# Mutating a minibinder against a Listeria NTF2 family protein

The target was a nuclear transport factor 2 (NTF2) family protein from Listeria.

Target sequence: MTAKAYKIAGGVLLVFSLWLNWHTYTQNNSLEKELKTEEQHTQKRKKAYEDEKHAKKIAEKNEGETVETQEKKDVAYQQNHVMEEQLSWNNEALRALFSYHNLAEREENLSYYLTEEQKKKMVLAKSDSDNADGSASLQTQSSFYQSINENSFSTWNVVEVEMEAEGIKTPISLLANLNFTLEEGKWLLSRMEFQENK

Starting minibinder: GITIEELVEEAKRKGVQVPPKGLLYMMLDMFQSADEDFEPGQINPNSPSYKSFAESMKEKYPEFYEVLEEALKKAA

Backbone model:
């Protein structure tokens, strides 16, 4: 009985050892594959880091050359923004001048866009306007900009205006020369001249 | 000078086609309001902007323009 037990135990140990050797062998193969994959991942990460570092070096070199160009673009952007703001004030002034339902409305709307000196002249011009009234509508506009200095600009505007009085509509084509000055953050109309455009 | 009211009455008396009075006030205000000696409803032939007003009237209302020019000669 004891000799048969040793033979059975020896057989079990041999099978277990073969099983352990087989299990260890397959586990080693999986571990080698994981190490190889990890090395490839590390090399990909290292290459990505080197590629990023190279791209950063190119960006730093381009940034040096681009800084001078970017400064010129920043100045041009600021100049265009100022011109766009100035032209916005010009367009609002033209709308106030030529789009109204009555002269009282025109005076009220226009006063926001005038210097105090110009506003005083317009008030005097309206002192007897209750005898006649009319409306106007700005139909078309073509504006030409001219910078004068940091605190002033001018425009030349070809406008088509429909004036209506006593039920009669009268089209007028005008050349409007408008001068603006900067006062307290506002581009106010300081001078205006009008000619009929033929 | 002459007032718009005087000119319109003279033109009516002569049977000339008269522009709407509101148009005359708006055009004078537009062309002459920047002048230092501007007075509402007054046509001043010596103002810097009179030529523009007069040329507009001559083109659009030629008979009325002739009444205007004749009246200004008499006032001179």
């Amino acid at each position: 009985m004891t000799a048969k037990a040793y033979k059975i135990a020896g057989g079990v140990l041999l099978v277990f050892s073969l099983w352990l050797n087989w299990h260890t062998y397959t586990q080693n193969n999986s571990l080698e594959k994981e190490l190889k994959t990890e090395e490839q991942h590390t090399q990909k990460r290292k290459k990505a880091y080197e590629d990023e570092k190279h791209a950063k070096k190119i960006a730093e070199k381009n940034e040096g050359e681009t800084v001078e160009t970017q400064e010129k673009k920043d100045v041009a952007y600021q100049q265009n923004h100022v011109m766009e703001e100035q032209l916005s004030w010009n367009n609002e002034a033209l709308r106030a001048l030529f789009s109204y339902h009555n002269l009282a409305e025109r005076e009220e709307n226009l006063s926001y866009y005038l210097t105090e000196e110009q506003k005083k002249k317009m008030v005097l011009a309206k002192s007897d306007s209750d005898n006649a009234d009319g409306s106007a509508s700005l139909q078309t506009q073509s504006s030409f900009y001219q910078s004068i200095n940091e605190n002033s600009f001018s425009t030349w505007n070809v406008v088509e205006v429909e004036m209506e009085a006593e039920g009669i509509k009268t089209p007028i084509s005008l050349l409007a020369n408008l001068n603006f000055t900067l006062e307290e953050g506002k581009w106010l109309l300081s001078r205006m001249e009008f000619q009929e455009n033929k | 000078g002459i007032t718009i009211e005087e000119l319109v009455e003279e033109a009516k008396r002569k049977g000339v086609q008269v522009p709407p009075k509101g148009l005359l006030y708006m055009m004078l205000d537009m062309f002459q309001s920047a002048d230092e000696d501007f007075e509402p409803g007054q046509i001043n032939p010596n103002s810097p902007s009179y030529k523009s007003f007069a040329e507009s009237m001559k083109e659009k209302y030629p008979e009325f323009y002739e009444v205007l020019e004749e009246a200004l000669k008499k006032a001179a």

All structures and binding effects described here were computed, not measured.

## Step 1: Leu23Ile

Leu23, in the binder's second helix, rested against the target's Met163 and Thr170. Once Leu23Ile was adopted, the binder was predicted to bind more tightly. Isoleucine kept both contacts and added the target's Glu164 and Ala165, while binder residues Met27 and Lys60 also gained contacts. Branching closer to the backbone probably suited this surface. The variant became the parent sequence.

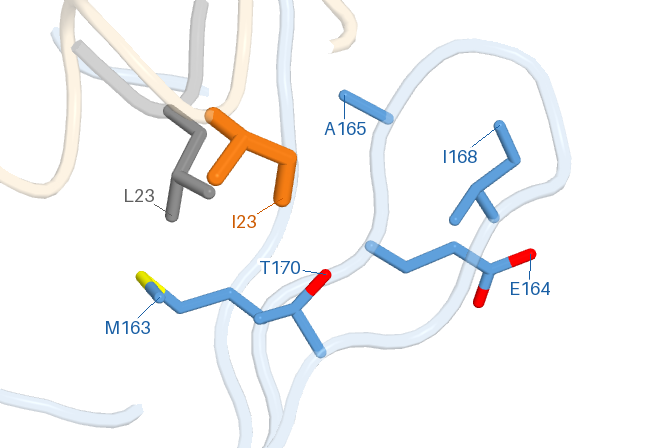
Leu23Ile, with the old side chain in gray, the new one in orange, and target residues Met163, Glu164, Ala165 and Thr170 in blue. The close-ups each come from a single predicted structure, whose polar contacts are dashed; a bond that most other predictions lack is treated as absent in the text.

## Step 2: Phe31Arg

Farther along that helix, Phe31 lay against the target's Ile172, Leu174, Gln195 and Glu196. Our model estimated that Phe31Arg greatly diminished binding. No reliable binding position emerged, plausibly because a charged side chain could not replace an aromatic ring on this partly hydrophobic patch. Phe31 stayed.

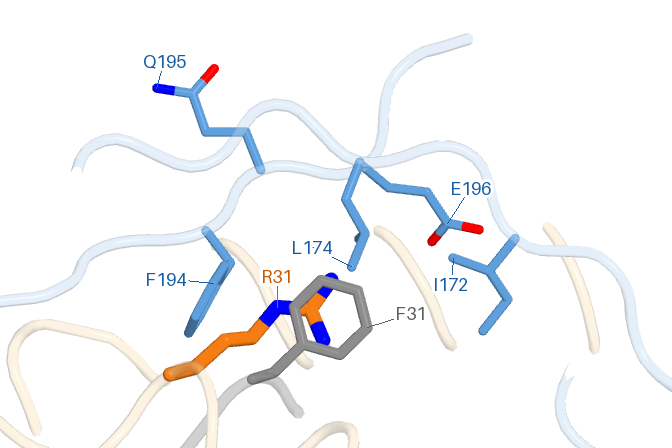
Phe31Arg beside the target's Ile172, Leu174, Phe194 and Glu196.

## Step 3: Gly22Trp and Met26Val

In the second helix, Gly22 grazed the target's Ala132, Asp133 and Ala165, while binder Met26 contacted target Tyr100, Gly134, Ser135 and Met163. The Gly22Trp and Met26Val variant was predicted to perform far worse than the parent sequence. It could not be placed with confidence and was dropped. Tryptophan may have been too bulky, or valine too short.

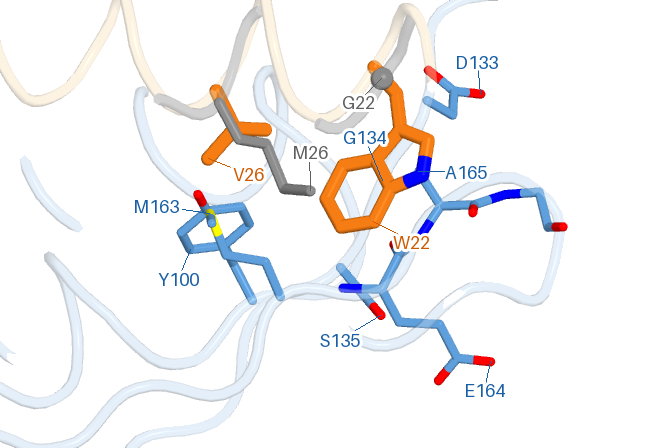
Gly22Trp and Met26Val laid onto the parent's pose, near the target's Tyr100, Asp133, Met163 and Ala165.

## Step 4: Pro40Trp and Tyr61Ile

Of these two binder loop residues, Pro40 leaned on the target's Ala125 and Tyr61 only brushed its Thr170. With Pro40Trp and Tyr61Ile introduced, the design became a much weaker binder in the model. It had no dependable pose and was discarded. Such sparse contacts did not explain the loss, though the binder's own fold may have suffered.

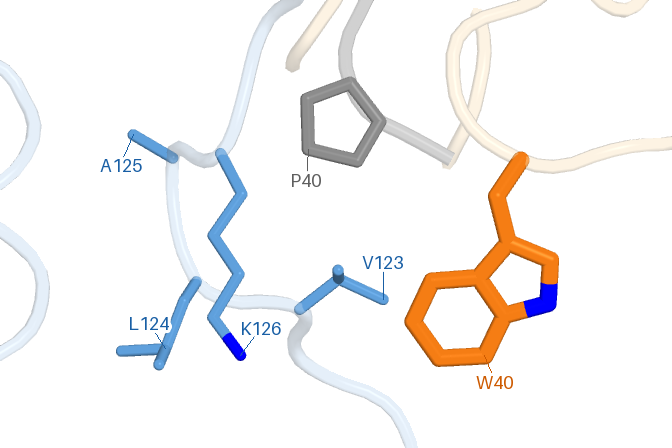
Pro40Trp laid onto the parent's pose, beside target residues Val123 to Lys126.

## Step 5: Ala34Pro

Ala34, in the loop after the second helix, lightly touched the target's Lys121 and Met192. Owing to Ala34Pro, the modelled complex weakened. Proline met the target's Arg191 and Glu193, and its backbone hydrogen-bonded to Lys121, but binder Lys21 lost its backbone hydrogen bond to target Glu166. In this parent sequence, stiffening the loop may have cost more than it gained, so alanine remained.

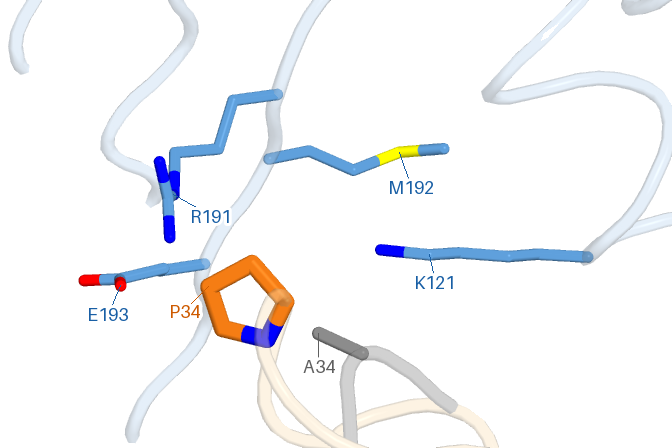
Ala34Pro with the old binder laid onto the new pose, near the target's Lys121, Arg191, Met192 and Glu193.

## Step 6: Pro20Asp and Ser33Asn

These positions flanked the binder's second helix, with Pro20 against the target's Ala165, Glu166 and Ile168, and Ser33 just reaching its Arg106. If the binder took on Pro20Asp and Ser33Asn, its engagement was expected to be severely impaired. No trustworthy pose was found, and neither mutation was kept. Aspartate may have repelled target Glu166, although the two changes were not separated.

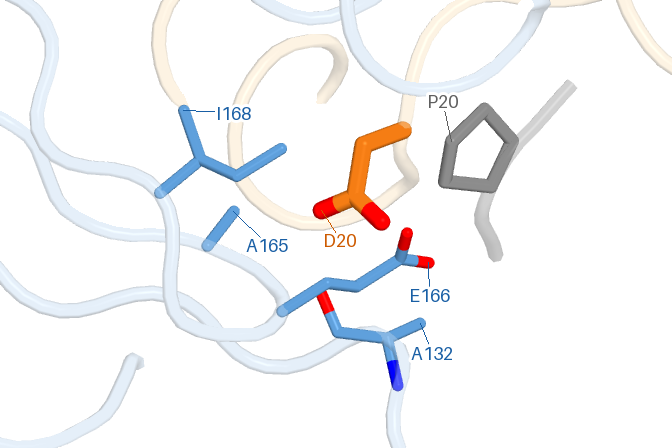
Pro20Asp beside the target's Ala132, Ala165, Glu166 and Ile168.

## Step 7: Ser52Phe and Lys60Met

In the third helix, Ser52 contacted the target's Gln195. Binder Lys60 formed a salt bridge with target Glu196, touched Ile172 and hydrogen-bonded to the Pro171 backbone. With Ser52Phe and Lys60Met in place, the binder was predicted to bind more loosely.

Phenylalanine reached the target's Ile172, Leu174 and Glu196, but methionine touched only Thr170, and binder Ser56 lost its hydrogen bond to target Glu196. The added packing apparently failed to repay the lost polar contacts. Both mutations were dropped.

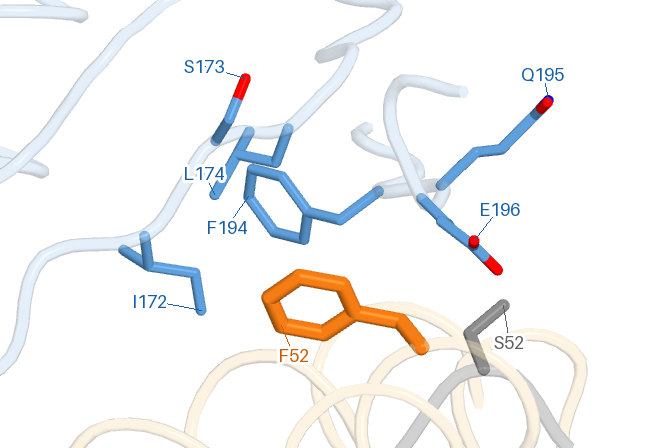
Ser52Phe near the target's Ile172, Leu174, Gln195 and Glu196.

## Step 8: Tyr25Gln

Tyr25, in the second helix, lay across the target's Ser127 and Ala132. Our model estimated that Tyr25Gln diminished binding. The binder adopted a different pose, with glutamine touching the target's Leu103 and Leu124 and hydrogen-bonding to the backbones of Val123 and Ala125. The aromatic ring had probably helped set the original orientation, and it was retained.

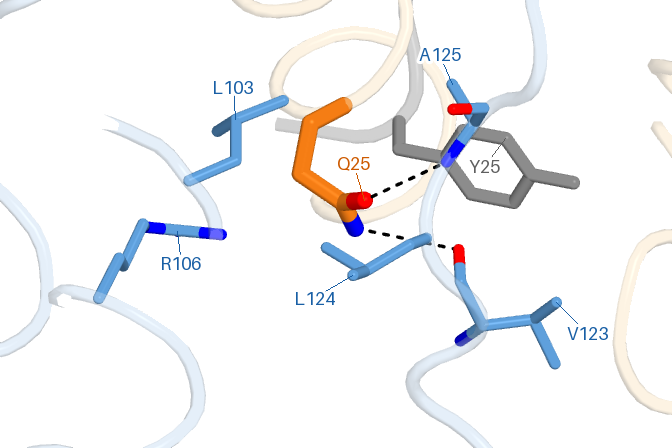
Tyr25Gln with the old binder laid onto the new pose, near the target's Leu103, Val123, Leu124 and Ala125.

## Step 9: Ser33Asp

The binder's loop residue Ser33 made only glancing contact with target Arg106. The Ser33Asp variant was predicted to perform worse than the parent sequence. Aspartate formed no salt bridge and merely grazed target Met192, while binder Lys60 lost its contacts with target Pro171 and Ile172. The cost may therefore have been indirect. Serine stayed.

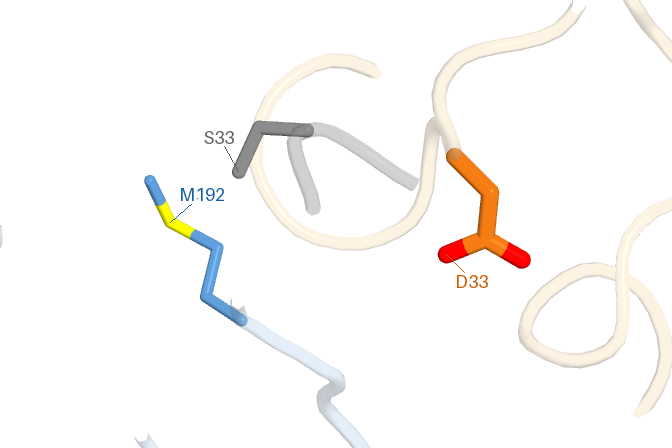
Ser33Asp with the old binder laid onto the new pose, beside the target's Met192.

## Step 10: Met26Glu and Asp29Phe

Met26 sat against the target's Tyr100, Gly134, Ser135 and Met163. One helical turn away, binder Asp29 touched target Leu103 and formed a salt bridge with Arg106. Once Met26Glu and Asp29Phe were introduced, the design became a far weaker predicted binder.

The pose shifted: glutamate paired with target Arg106 and touched Val12, while phenylalanine met Met122 and Ala125. Binder Lys21 and Ile23 lost contacts around target Met163 to Glu166. The relocated charge may have drawn the helix out of place, and the pair was discarded.

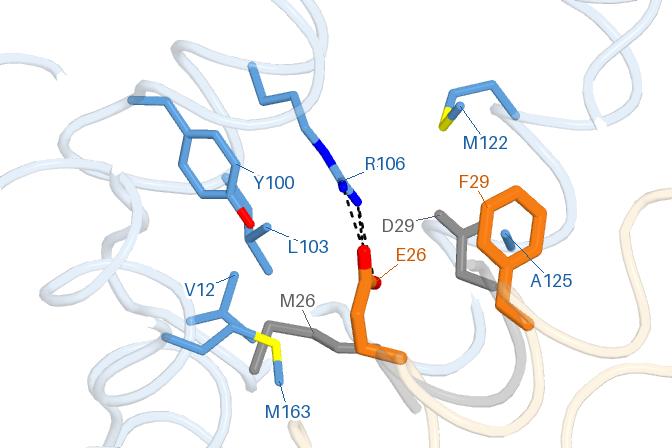
Met26Glu and Asp29Phe among the target's Val12, Arg106, Met122 and Ala125.

## Step 11: Ser56Asn

Ser56, in the third helix, hydrogen-bonded to the target's Glu196. Owing to Ser56Asn, the computed complex weakened. Asparagine engaged that glutamate through both side chain and backbone, but binder Lys60 lost its salt bridge to it. The two binder residues may have competed for one partner. The mutation was not kept.

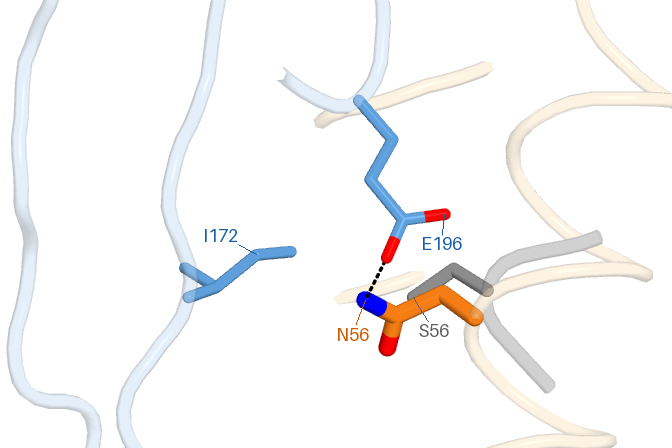
Ser56Asn beside the target's Ile172 and Glu196.

## Step 12: Tyr25Glu

The ring of binder Tyr25 still rested on the target's Ser127 and Ala132. With Tyr25Glu, engagement was expected to be greatly impaired. The model found no convincing placement. Like glutamine, glutamate removed the ring, and its charge probably made burial harder still. Tyrosine remained.

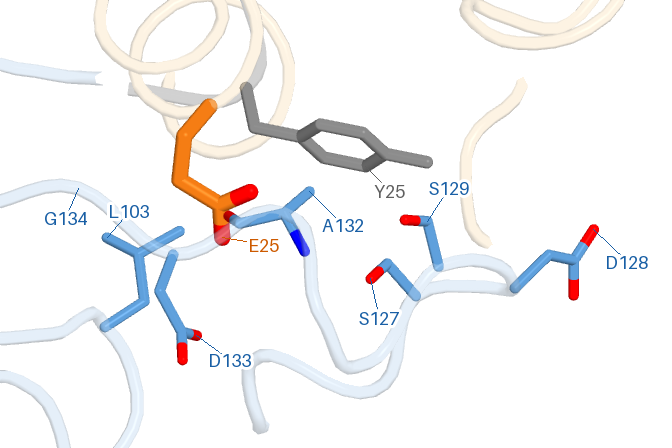
Tyr25Glu laid onto the parent's pose, near the target's Ser127, Asp128, Ala132 and Asp133.

## Step 13: Met26Gln and Asp29Asn

Binder Met26 occupied the site by target Tyr100 and Met163, and binder Asp29 paired with target Arg106. Once Met26Gln and Asp29Asn were adopted, the binder was predicted to bind more tightly.

Glutamine kept contact with the target's Tyr100, Gly134 and Met163 and added a hydrogen bond to Tyr100. Asparagine gave up the salt bridge, only skimming target Arg106 and Ala125. A neutral amide with methionine's reach plausibly suited position 26, though neither mutation was tested alone. This variant became the parent sequence.

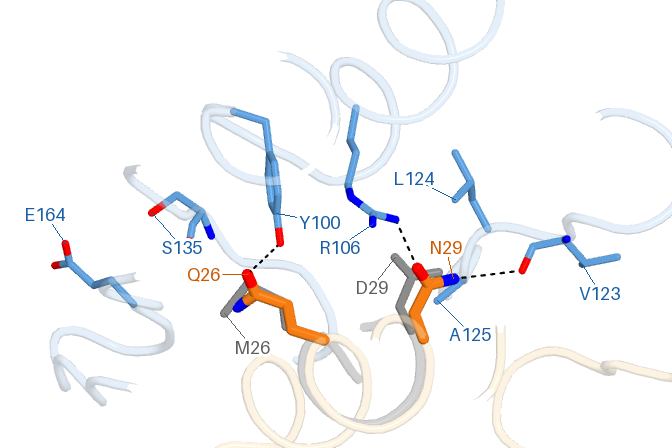
Met26Gln and Asp29Asn near the target's Tyr100, Arg106, Ala125 and Ser135.

## Step 14: Gly22Met

Binder Gly22 now shared a backbone-to-backbone hydrogen bond with the target's Asn131. Our model estimated that Gly22Met sharply diminished binding. Methionine touched target Leu103 and Ala132, but the hydrogen bond vanished, and binder Tyr25 and Phe31 lost contact with target Ala132 and Leu174, respectively. A large side chain probably blocked the helix's close approach, so glycine stayed.

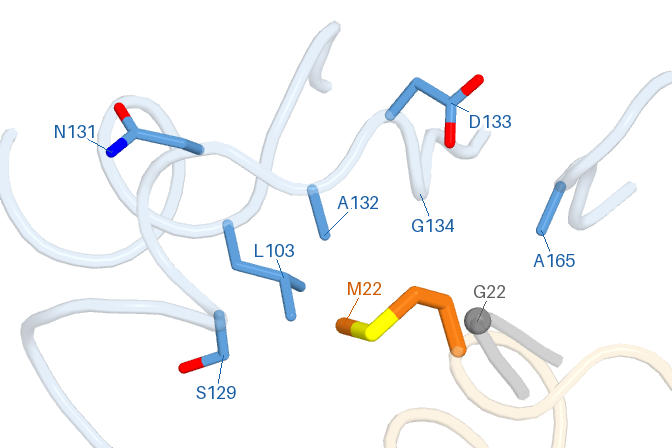
Gly22Met beside the target's Leu103, Asn131 and Ala132.

## Step 15: Ala34Pro

In the current parent sequence, loop residue Ala34 rested on the target's Glu193. The Ala34Pro variant was predicted to perform better than this parent, and replaced it.

Proline nestled against the target's Gln118, Lys121, Met122 and Met192. Binder Gln26 gained a hydrogen bond to the target's Ser135 backbone, and binder Met30 reached target Tyr100 and Leu174, although binder Ser56 and Lys60 lost their hydrogen bond and salt bridge to target Glu196. The same mutation had fared worse in step 5, suggesting that the changes at positions 26 and 29 let the stiffened loop settle differently.

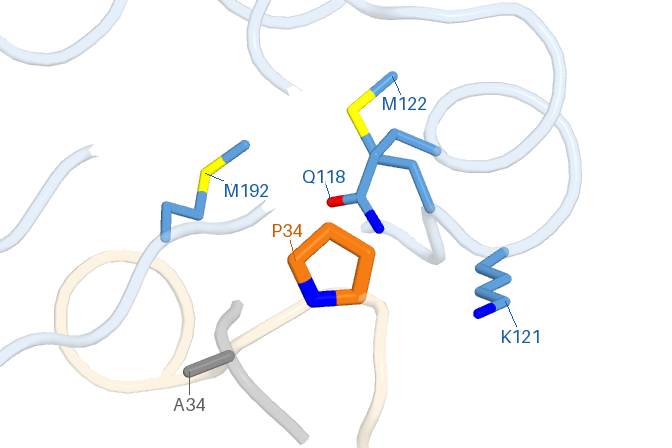
Ala34Pro with the old binder laid onto the new pose, near the target's Gln118, Lys121, Met122 and Met192.

## Step 16: Ile23Met

Ile23, in the second helix, contacted the target's Met163, Glu164, Ala165 and Thr170. Once Ile23Met was introduced, the design became a much weaker binder in the model. Methionine kept only target Thr170, and binder Met30, Phe31 and Asp35 also lost contacts. As with leucine, hydrophobicity seemed insufficient without isoleucine's shape. Isoleucine stayed.

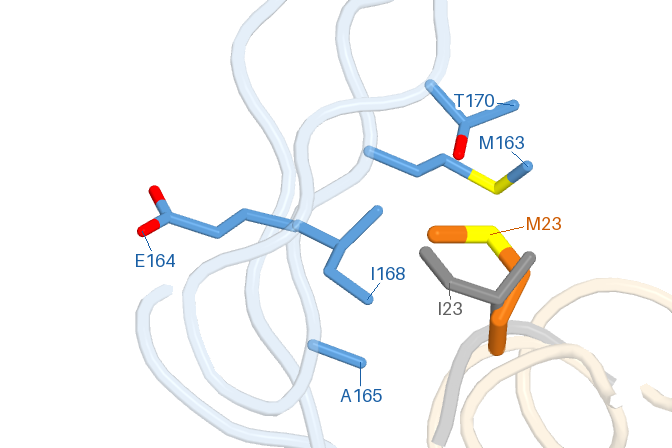
Ile23Met beside the target's Met163, Glu164, Ala165 and Thr170.

## What the predictions favored

The best design came from step 15 and carried Leu23Ile, Met26Gln, Asp29Asn and Ala34Pro. It was predicted to bind far better than the start, with a confidently modelled interface.

Final minibinder: GITIEELVEEAKRKGVQVPPKGILYQMLNMFQSPDEDFEPGQINPNSPSYKSFAESMKEKYPEFYEVLEEALKKAA

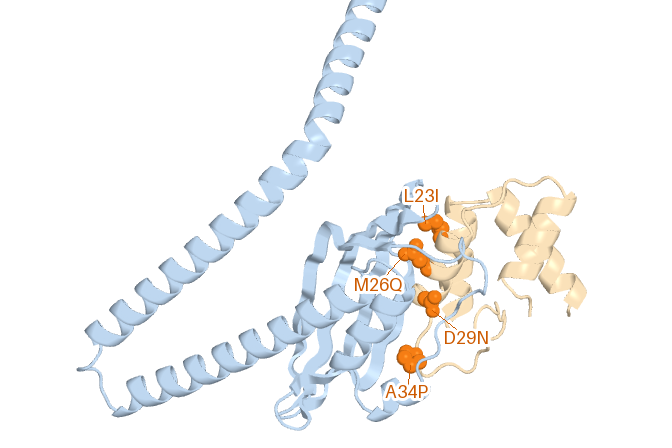
The final complex, with the target in pale blue, the binder in pale orange and the mutated side chains as orange spheres.

The binder's second helix carried much of the interface. There the predictions favored isoleucine at 23 against the target's Met163 to Ala165, and aromatic rings at 25 and 31. They also favored neutral amides at 26 and 29 as a pair, with Gln26 hydrogen-bonding to target Tyr100. Glycine at 22 appeared to let the two backbones meet.

Outside that helix, proline at 34 helped only once the amide pair was present. The predictions also supported keeping the binder's Ser33 and Ser56 and, less certainly because they changed only alongside other residues, Pro20, Pro40 and Lys60.

They disfavored bulk at 22, methionine at 23, and replacing the rings with glutamine or glutamate at 25 or arginine at 31. Every variant that introduced an acidic residue, at 20, 25, 26 or 33, also fared worse. New contacts at a mutated site often brought no predicted benefit when established ones were lost elsewhere.